Changing a nanobody's interface with a DUF4279 protein

The target is a DUF4279 domain-containing protein from Thalassoglobus: MSVLRVYGQSLDLDAALAACRLKVCATQCRGEKGVSDSDRGFSQNAIFVEFTDVGIDDFERQVENALSFLSQNQTAIADLVGARGVEEAYLDCCIPRLDVAAQSAVFSTRLVHAAGRLNLGLCLSLYEVS

The starting nanobody, numbered sequentially along its chain: EVQLVESGGGLVQPGGSLRLSCTASGMTSFFFVMGWYRQAPGNQRELAATIFFSDYPIYADSVKGRFTISRDKNTVYLQMNSLKPEDTAVYYCHLSALGTPYSPDEYWGQGTQVTVSS

The two are predicted to dock like this:
Amino acid sequence: MSVLRVYGQSLDLDAALAACRLKVCATQCRGEKGVSDSDRGFSQNAIFVEFTDVGIDDFERQVENALSFLSQNQTAIADLVGARGVEEAYLDCCIPRLDVAAQSAVFSTRLVHAAGRLNLGLCLSLYEVS
Amino acid sequence: EVQLVESGGGLVQPGGSLRLSCTASGMTSFFFVMGWYRQAPGNQRELAATIFFSDYPIYADSVKGRFTISRDKNTVYLQMNSLKPEDTAVYYCHLSALGTPYSPDEYWGQGTQVTVSS
């Protein structure tokens, strides 16, 4: 499973959502508290779009589905990432955290190029699986 | 104040079943990863089951096929079937919100005891 994350302190969530042609999974409002002991709340407004349900054990498929997502939704993604107040945007892929000395995940050159053309960074999230 | 409230633990015979629940209060969004970790006496805390924001479940090998994790909005459930003595542990609810990539936001419940004994 992989998520497009779009962030901005001044991101106007209502305006961006009204114009968005992607299926938004969730939003996050700056200043609202998360679940941690922090009293400060979230530092940025955010929009999250989940674009594949591929599990964390198939990173290569997550990369392939990310390429398809970018190819099929170029204009919608560019409009969202270019929306007023957007500061950063990432494609977030996940892998299991393994009990090994070193662990690697390789983003393909094709994905790096496609993401770069849309002003997207790449993010890798590691989750415990045992 | 944000709080994870756990319930459903107890004493059960081998082969029995229990259902744990955990409710996250104070949330404005339901886009988070929730799950259950467990800790037996003298051991490190270990993952039992996790459910992602797309309702995609992950299970530790030791519980796969016997435990089922599910979620309804801000409440996560763990259905534990075919319980074995080695499942005896304190079960902790865990929640991780995305926050930002630089500052993930996570929280732990106080734990609920599960004891499997004849």
């Amino acid at each position: 499973m992989s998520v497009l994350r779009v962030y901005g302190q001044s991101l106007d969530l209502d305006a961006a959502l009204a114009a968005c042609r992607l299926k938004v999974c969730a939003t996050q409002c700056r200043g609202e508290k998360g679940v941690s002991d922090s009293d400060r709340g979230f530092s940025q407004n955010a929009i999250f779009v989940e674009f594949t349900d591929v599990g964390i054990d198939d990173f290569e498929r997550q990369v392939e589905n990310a390429l398809s997502f970018l190819s099929q939704n170029q204009t919608a993604i560019a409009d969202l990432v270019g929306a007023r107040g957007v500061e950063e945007a990432y494609l977030d892929c996940c892998i299991p955290r393994l009990d090994v000395a070193a662990q690697s995940a390789v983003f393909s050159t094709r994905l790096v190029h496609a993401a770069g053309r849309l002003n997207l960074g790449l993010c890798l999230s590691l989750y415990e699986v045992s | 104040e944000v709080q994870l409230v756990e319930s459903g633990g107890g004493l059960v015979q081998p082969g029995g079943s229990l259902r744990l629940s955990c409710t996250a209060s104070g949330m404005t969004s339901f886009f988070f990863v929730m799950g259950w970790y467990r800790q037996a006496p003298g051991n490190q805390r270990e993952l039992a089951a996790t459910i992602f924001f797309s309702d995609y479940p992950i299970y530790a090998d030791s519980v796969k096929g016997r435990f089922t994790i599910s979620r309804d909005k801000n409440t996560v459930y763990l259905q534990m079937n075919s319980l074995k003595p080695e499942d005896t542990a304190v079960y902790y609810c865990h929640l991780s919100a995305l926050g930002t990539p630089y500052s993930p936001d996570e929280y732990w419940g106080q734990g609920t005891q599960v004891t499997v004994s004849s």

Every structure and binding outcome described here comes from computation, not from experiment.

Mutant 1. What do T28S, T100S and Y102R do together? Binder T28 hydrogen-bonds to target E32, T100 grazes target R5 and Y7, and Y102 hydrogen-bonds to target Y90.

Prediction: The effect is positive, and this becomes the running best. S28 keeps the E32 bond, S100 stays peripheral, and R102 has no stable partner. Binder L98 gains a backbone hydrogen bond to target R5. Such adjustments may explain the gain, but no single change can be credited.

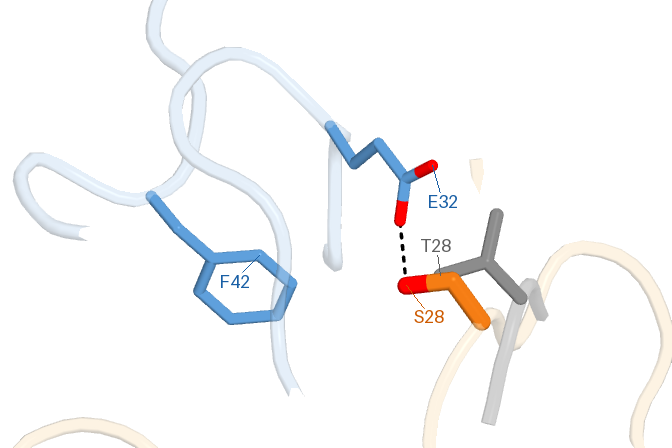
T28S beside target E32 and F42, with the old side chain gray, the new one orange and target residues blue. Here and below, any dashes link polar atoms that lie close in one sampled model; a bond that most other predictions lack is treated as absent in the text.

Mutant 2. How do F31L, F52Y and G99Y fare? Binder F31 lies against target V3, R5 and F48, and F52 against target M1, I56 and Y127. G99's backbone hydrogen-bonds to target Y7.

Prediction: The effect is strongly negative, and no reliable binding arrangement emerges. Tyrosine may crowd the CDR3 loop at 99 or bring an unwelcome hydroxyl to the hydrophobic patch at 52.

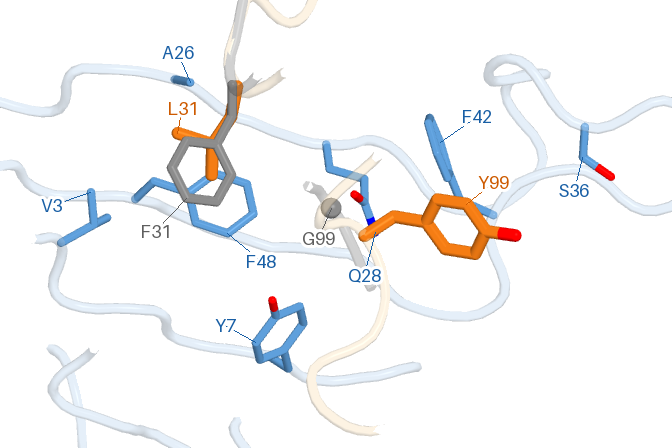
G99Y and F31L among target V3, Y7, Q28 and F48.

Mutant 3. What about S29K, G99A and P101F? Binder S29 brushes target A26 and T27, while G99 and P101 both meet target Y7.

Prediction: A large negative effect follows, leaving the binder's placement uncertain. Glycine permits unusual backbone angles and proline restricts them, so replacing both may distort CDR3, though the lysine could also contribute.

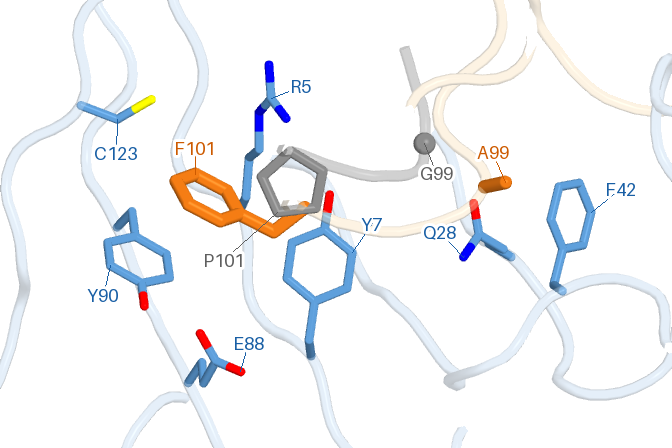
G99A and P101F near target R5, Y7, E88 and Y90.

Mutant 4. What happens with S54G alone, at a CDR2 serine that only skims target M1 and E50?

Prediction: This change has a negative effect. G54 still skims E50, while binder F31 trades target R5 for C25 and A26. Serine's faint contacts hardly explain the loss; glycine may loosen the loop.

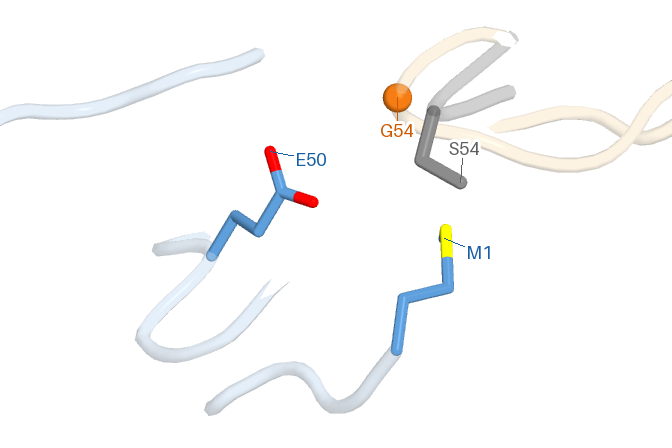
S54G beside target M1 and E50.

Mutant 5. What comes of S29T, which adds a methyl group where CDR1 brushes target A26 and T27?

Prediction: The effect is essentially neutral, so the running best keeps serine. T29 approaches target T27, Q28, E32 and F42, apparently too loosely to matter.

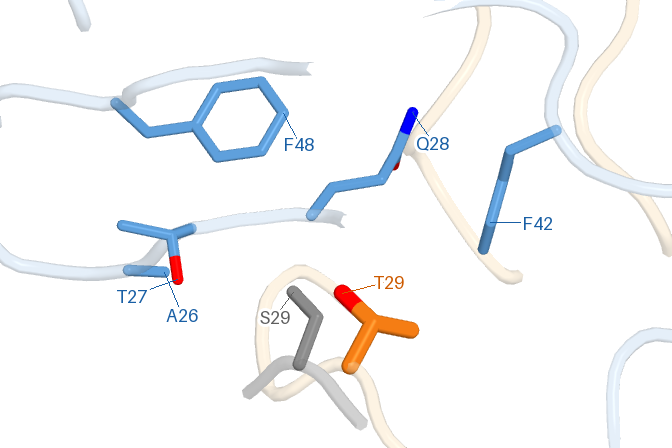
S29T near target A26, T27, Q28 and F42.

Mutant 6. What if S29T comes with F32R and F53H? Binder S29 is peripheral, F32 has no lasting contact, and F53 rests on target M1, V3 and E50.

Prediction: Together they have a positive effect, and all are carried forward. R32 forms a salt bridge with target D92, hydrogen-bonds to target S125, Y127 and the M1 and D92 backbones, and lies against C94 and Y127. Binder H53 hydrogen-bonds to target E50, and T29 to target Q28. Arginine's reach and charge seem well suited to this polar site, although this mutant cannot separate the contributions.

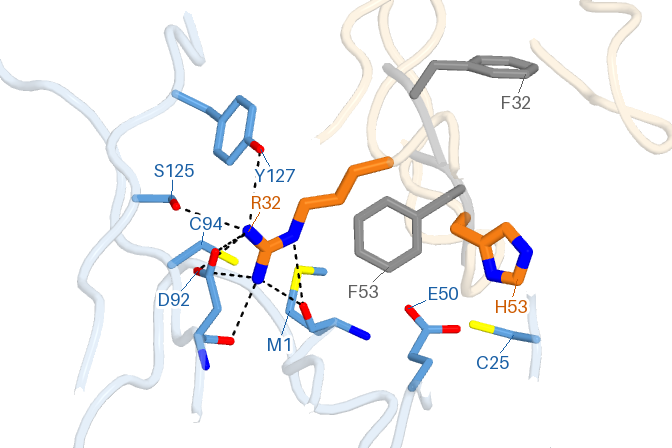
F32R and F53H with target M1, E50, D92, S125 and Y127.

Mutant 7. How does the design respond to F30H and G99P? Binder F30 now covers target V3, C25, A26 and F48, and G99's backbone bonds to target Y7 and Q28.

Prediction: The effect is sharply negative. H30 makes only glancing contacts, P99's backbone bonds to target R5 instead, and binder R32 loses part of its network. Histidine is probably too polar for the hydrophobic patch, and proline may strain CDR3.

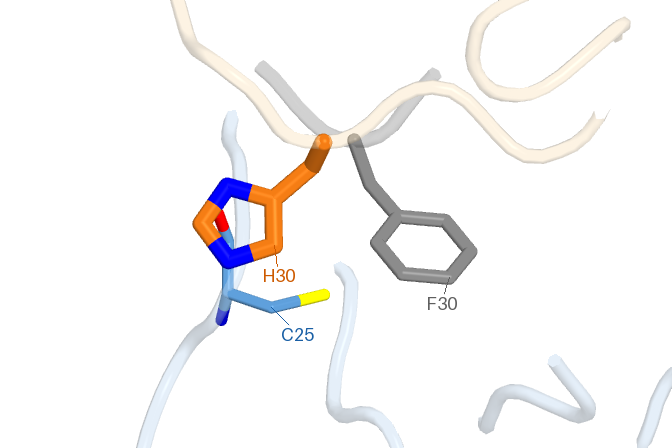
F30H near target C25, with the old binder laid onto the new pose.

Mutant 8. What follows from Y56P and L98I? Binder Y56 touches target M1 and G55 and hydrogen-bonds to D57. Binder L98 sits against target V3, R5 and F48, with a backbone bond to R5.

Prediction: The pair has a large negative effect. P56 loses steady contact, while I98 keeps the packing but not the bond. Removing the aromatic ring and branching nearer the backbone could each be costly.

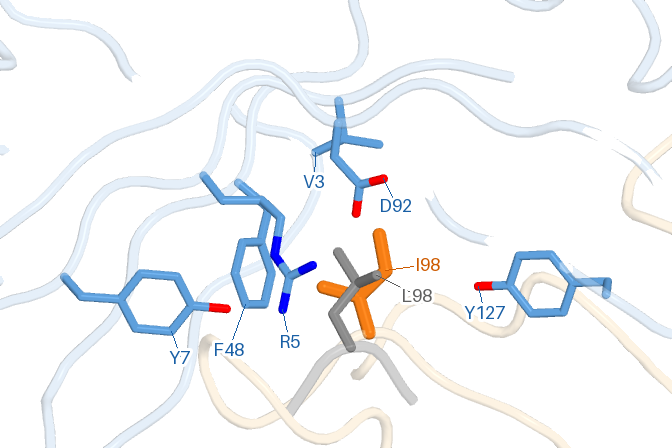
L98I among target V3, R5, Y7 and F48.

Mutant 9. What does S96V do at a CDR3 position just within reach of target Y127?

Prediction: Its effect is positive, and V96 joins the running best. Valine now presses against Y127, although binder P101 loses contact with target Y90. A small hydrophobic side chain probably complements the aromatic ring better than serine's hydroxyl does.

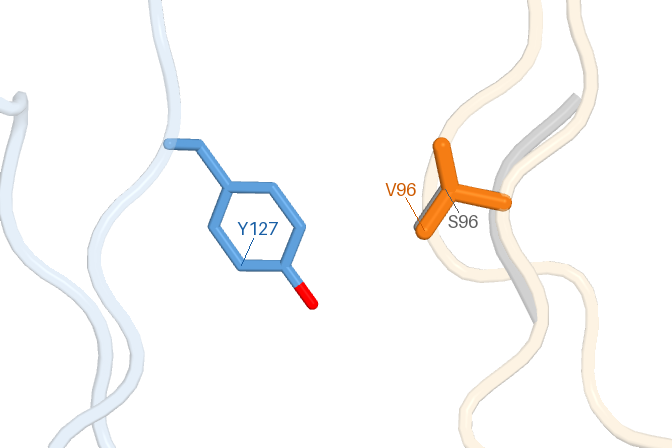
S96V beside target Y127.

Mutant 10. How about S54L and I58W in CDR2? Binder S54 now rests against target D53, and I58 against target V129.

Prediction: Here the effect is strongly negative. L54 leaves D53 and only grazes target E50, while W58 meets target S130 instead of V129. Leucine may suit the acidic surroundings poorly, and tryptophan may be too large for isoleucine's place.

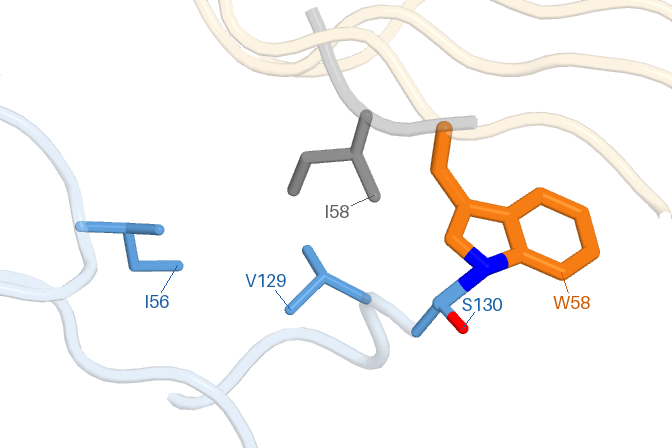
I58W near target I56, V129 and S130.

Mutant 11. Where do S28Y, T29H and E106T lead? Binder S28 hydrogen-bonds to target T27 and E32, T29 bonds to target T27 and Q28 and touches F42, and E106 skims target S36.

Prediction: Their combined effect is negative. Y28 takes over contacts with Q28 and F42, but H29 disengages and T106 stays marginal. The lost bonds to T27 and E32 plausibly outweigh what tyrosine supplies.

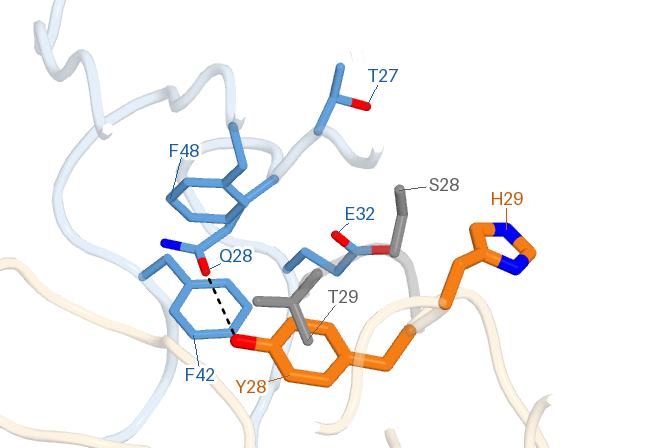
S28Y and T29H with target T27, Q28, E32 and F42.

Mutant 12. What results from F52N, G99P and R102Q? Binder F52 contacts target M1, I56 and Y127, G99's backbone bonds to target Q28, and R102 now forms a salt bridge with target E88.

Prediction: The effect is heavily negative, with no dependable model of the complex. Losing a hydrophobic ring, stiffening CDR3 and removing a paired charge are all possible causes.

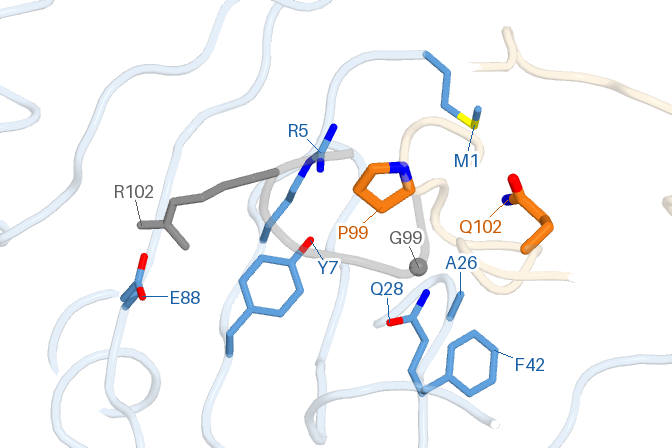
G99P and R102Q near target R5, Y7, Q28 and E88.

Mutant 13. How do T29D, V33H and G99H play out? Binder T29 engages target T27, Q28 and F42, V33 leans on target Y127, and G99 bonds to target Q28.

Prediction: A strongly negative effect accompanies a shift in the binder's position. H33 hydrogen-bonds to Y127 and H99 keeps the Q28 bond while reaching F42, but D29 merely brushes T27. The new contacts apparently cannot make up for displacing CDR1.

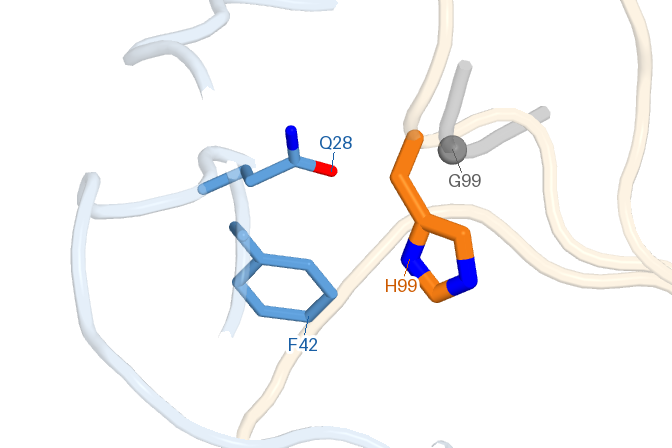
G99H beside target Q28 and F42.

Mutant 14. What do S28N and V33L bring? Binder S28 hydrogen-bonds to the backbone of target T27 and, through its own backbone, to target E32. Binder V33 touches target Y127.

Prediction: The effect is positive, and both changes enter the running best. N28 retains only the E32 bond, L33 stays against Y127, and binder H53 gains contact with target C25. Leucine may fill the space better, but the contacts do not clearly explain the improvement.

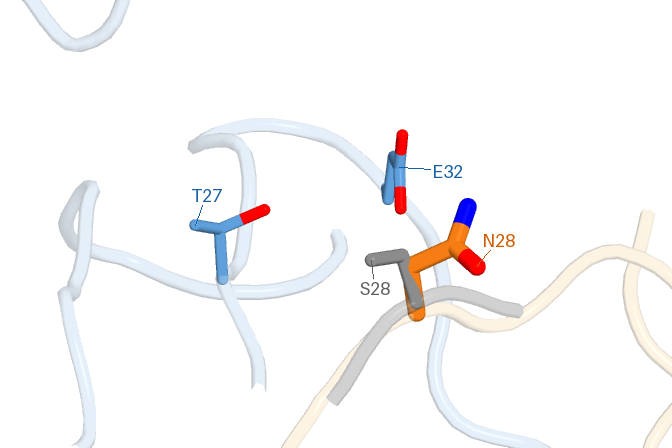
S28N beside target T27 and E32.

Mutant 15. What happens when R32F restores the starting residue? Binder R32 bonds to target M1, D92, S125 and Y127 and lies against C94.

Prediction: This single change has a large negative effect. F32 touches target M1, C94 and Y127 but forms no salt bridge or hydrogen bonds. Arginine's polar network, more than its bulk, therefore seems to be what counts.

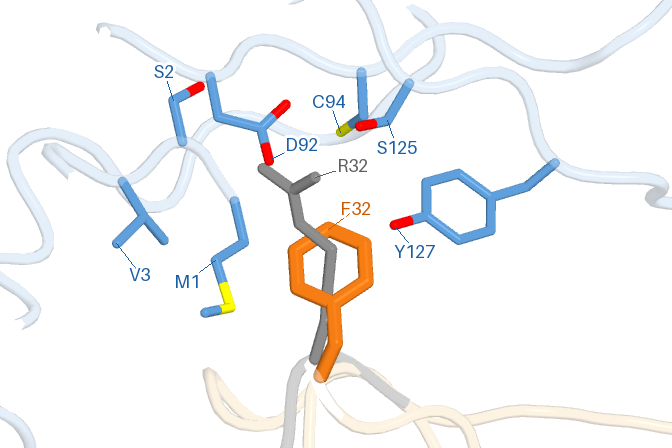
R32F among target M1, D92, C94, S125 and Y127.

The best design overall is mutant 14, predicted to be far better than the start. It carries T28N, S29T, F32R, V33L, F53H, S96V, T100S and Y102R: EVQLVESGGGLVQPGGSLRLSCTASGMNTFFRLMGWYRQAPGNQRELAATIFHSDYPIYADSVKGRFTISRDKNTVYLQMNSLKPEDTAVYYCHLVALGSPRSPDEYWGQGTQVTVSS

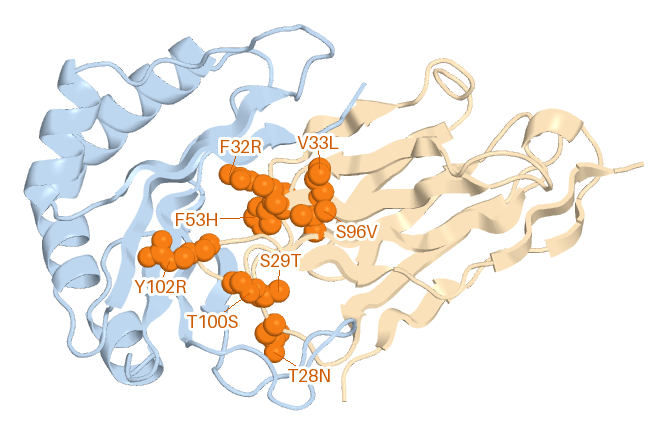
The final complex, with the target pale blue, the binder pale orange and side chains that differ from the start as orange spheres.

Against this target, the predictions favor a polar anchor flanked by hydrophobic packing. The clearest evidence supports binder R32, paired with target D92, and binder V96 against target Y127, a ring that binder L33 also touches. Combined changes suggest keeping aromatic binder residues at 30, on the target's V3 and F48 patch, and at 52 and 56, near target M1, along with aliphatic I58 and L98. The favored polar contacts join binder T29 to target Q28, binder H53 to target E50, and binder R102 to target E88.

The predictions disfavor phenylalanine at binder position 32 and glycine at 54. Less certainly, they argue against polar replacements at 30 or 52, charged or bulky residues at 29, and tryptophan at 58. They also favor keeping binder G99: every mutant that replaces it fares far worse, although none changes it alone.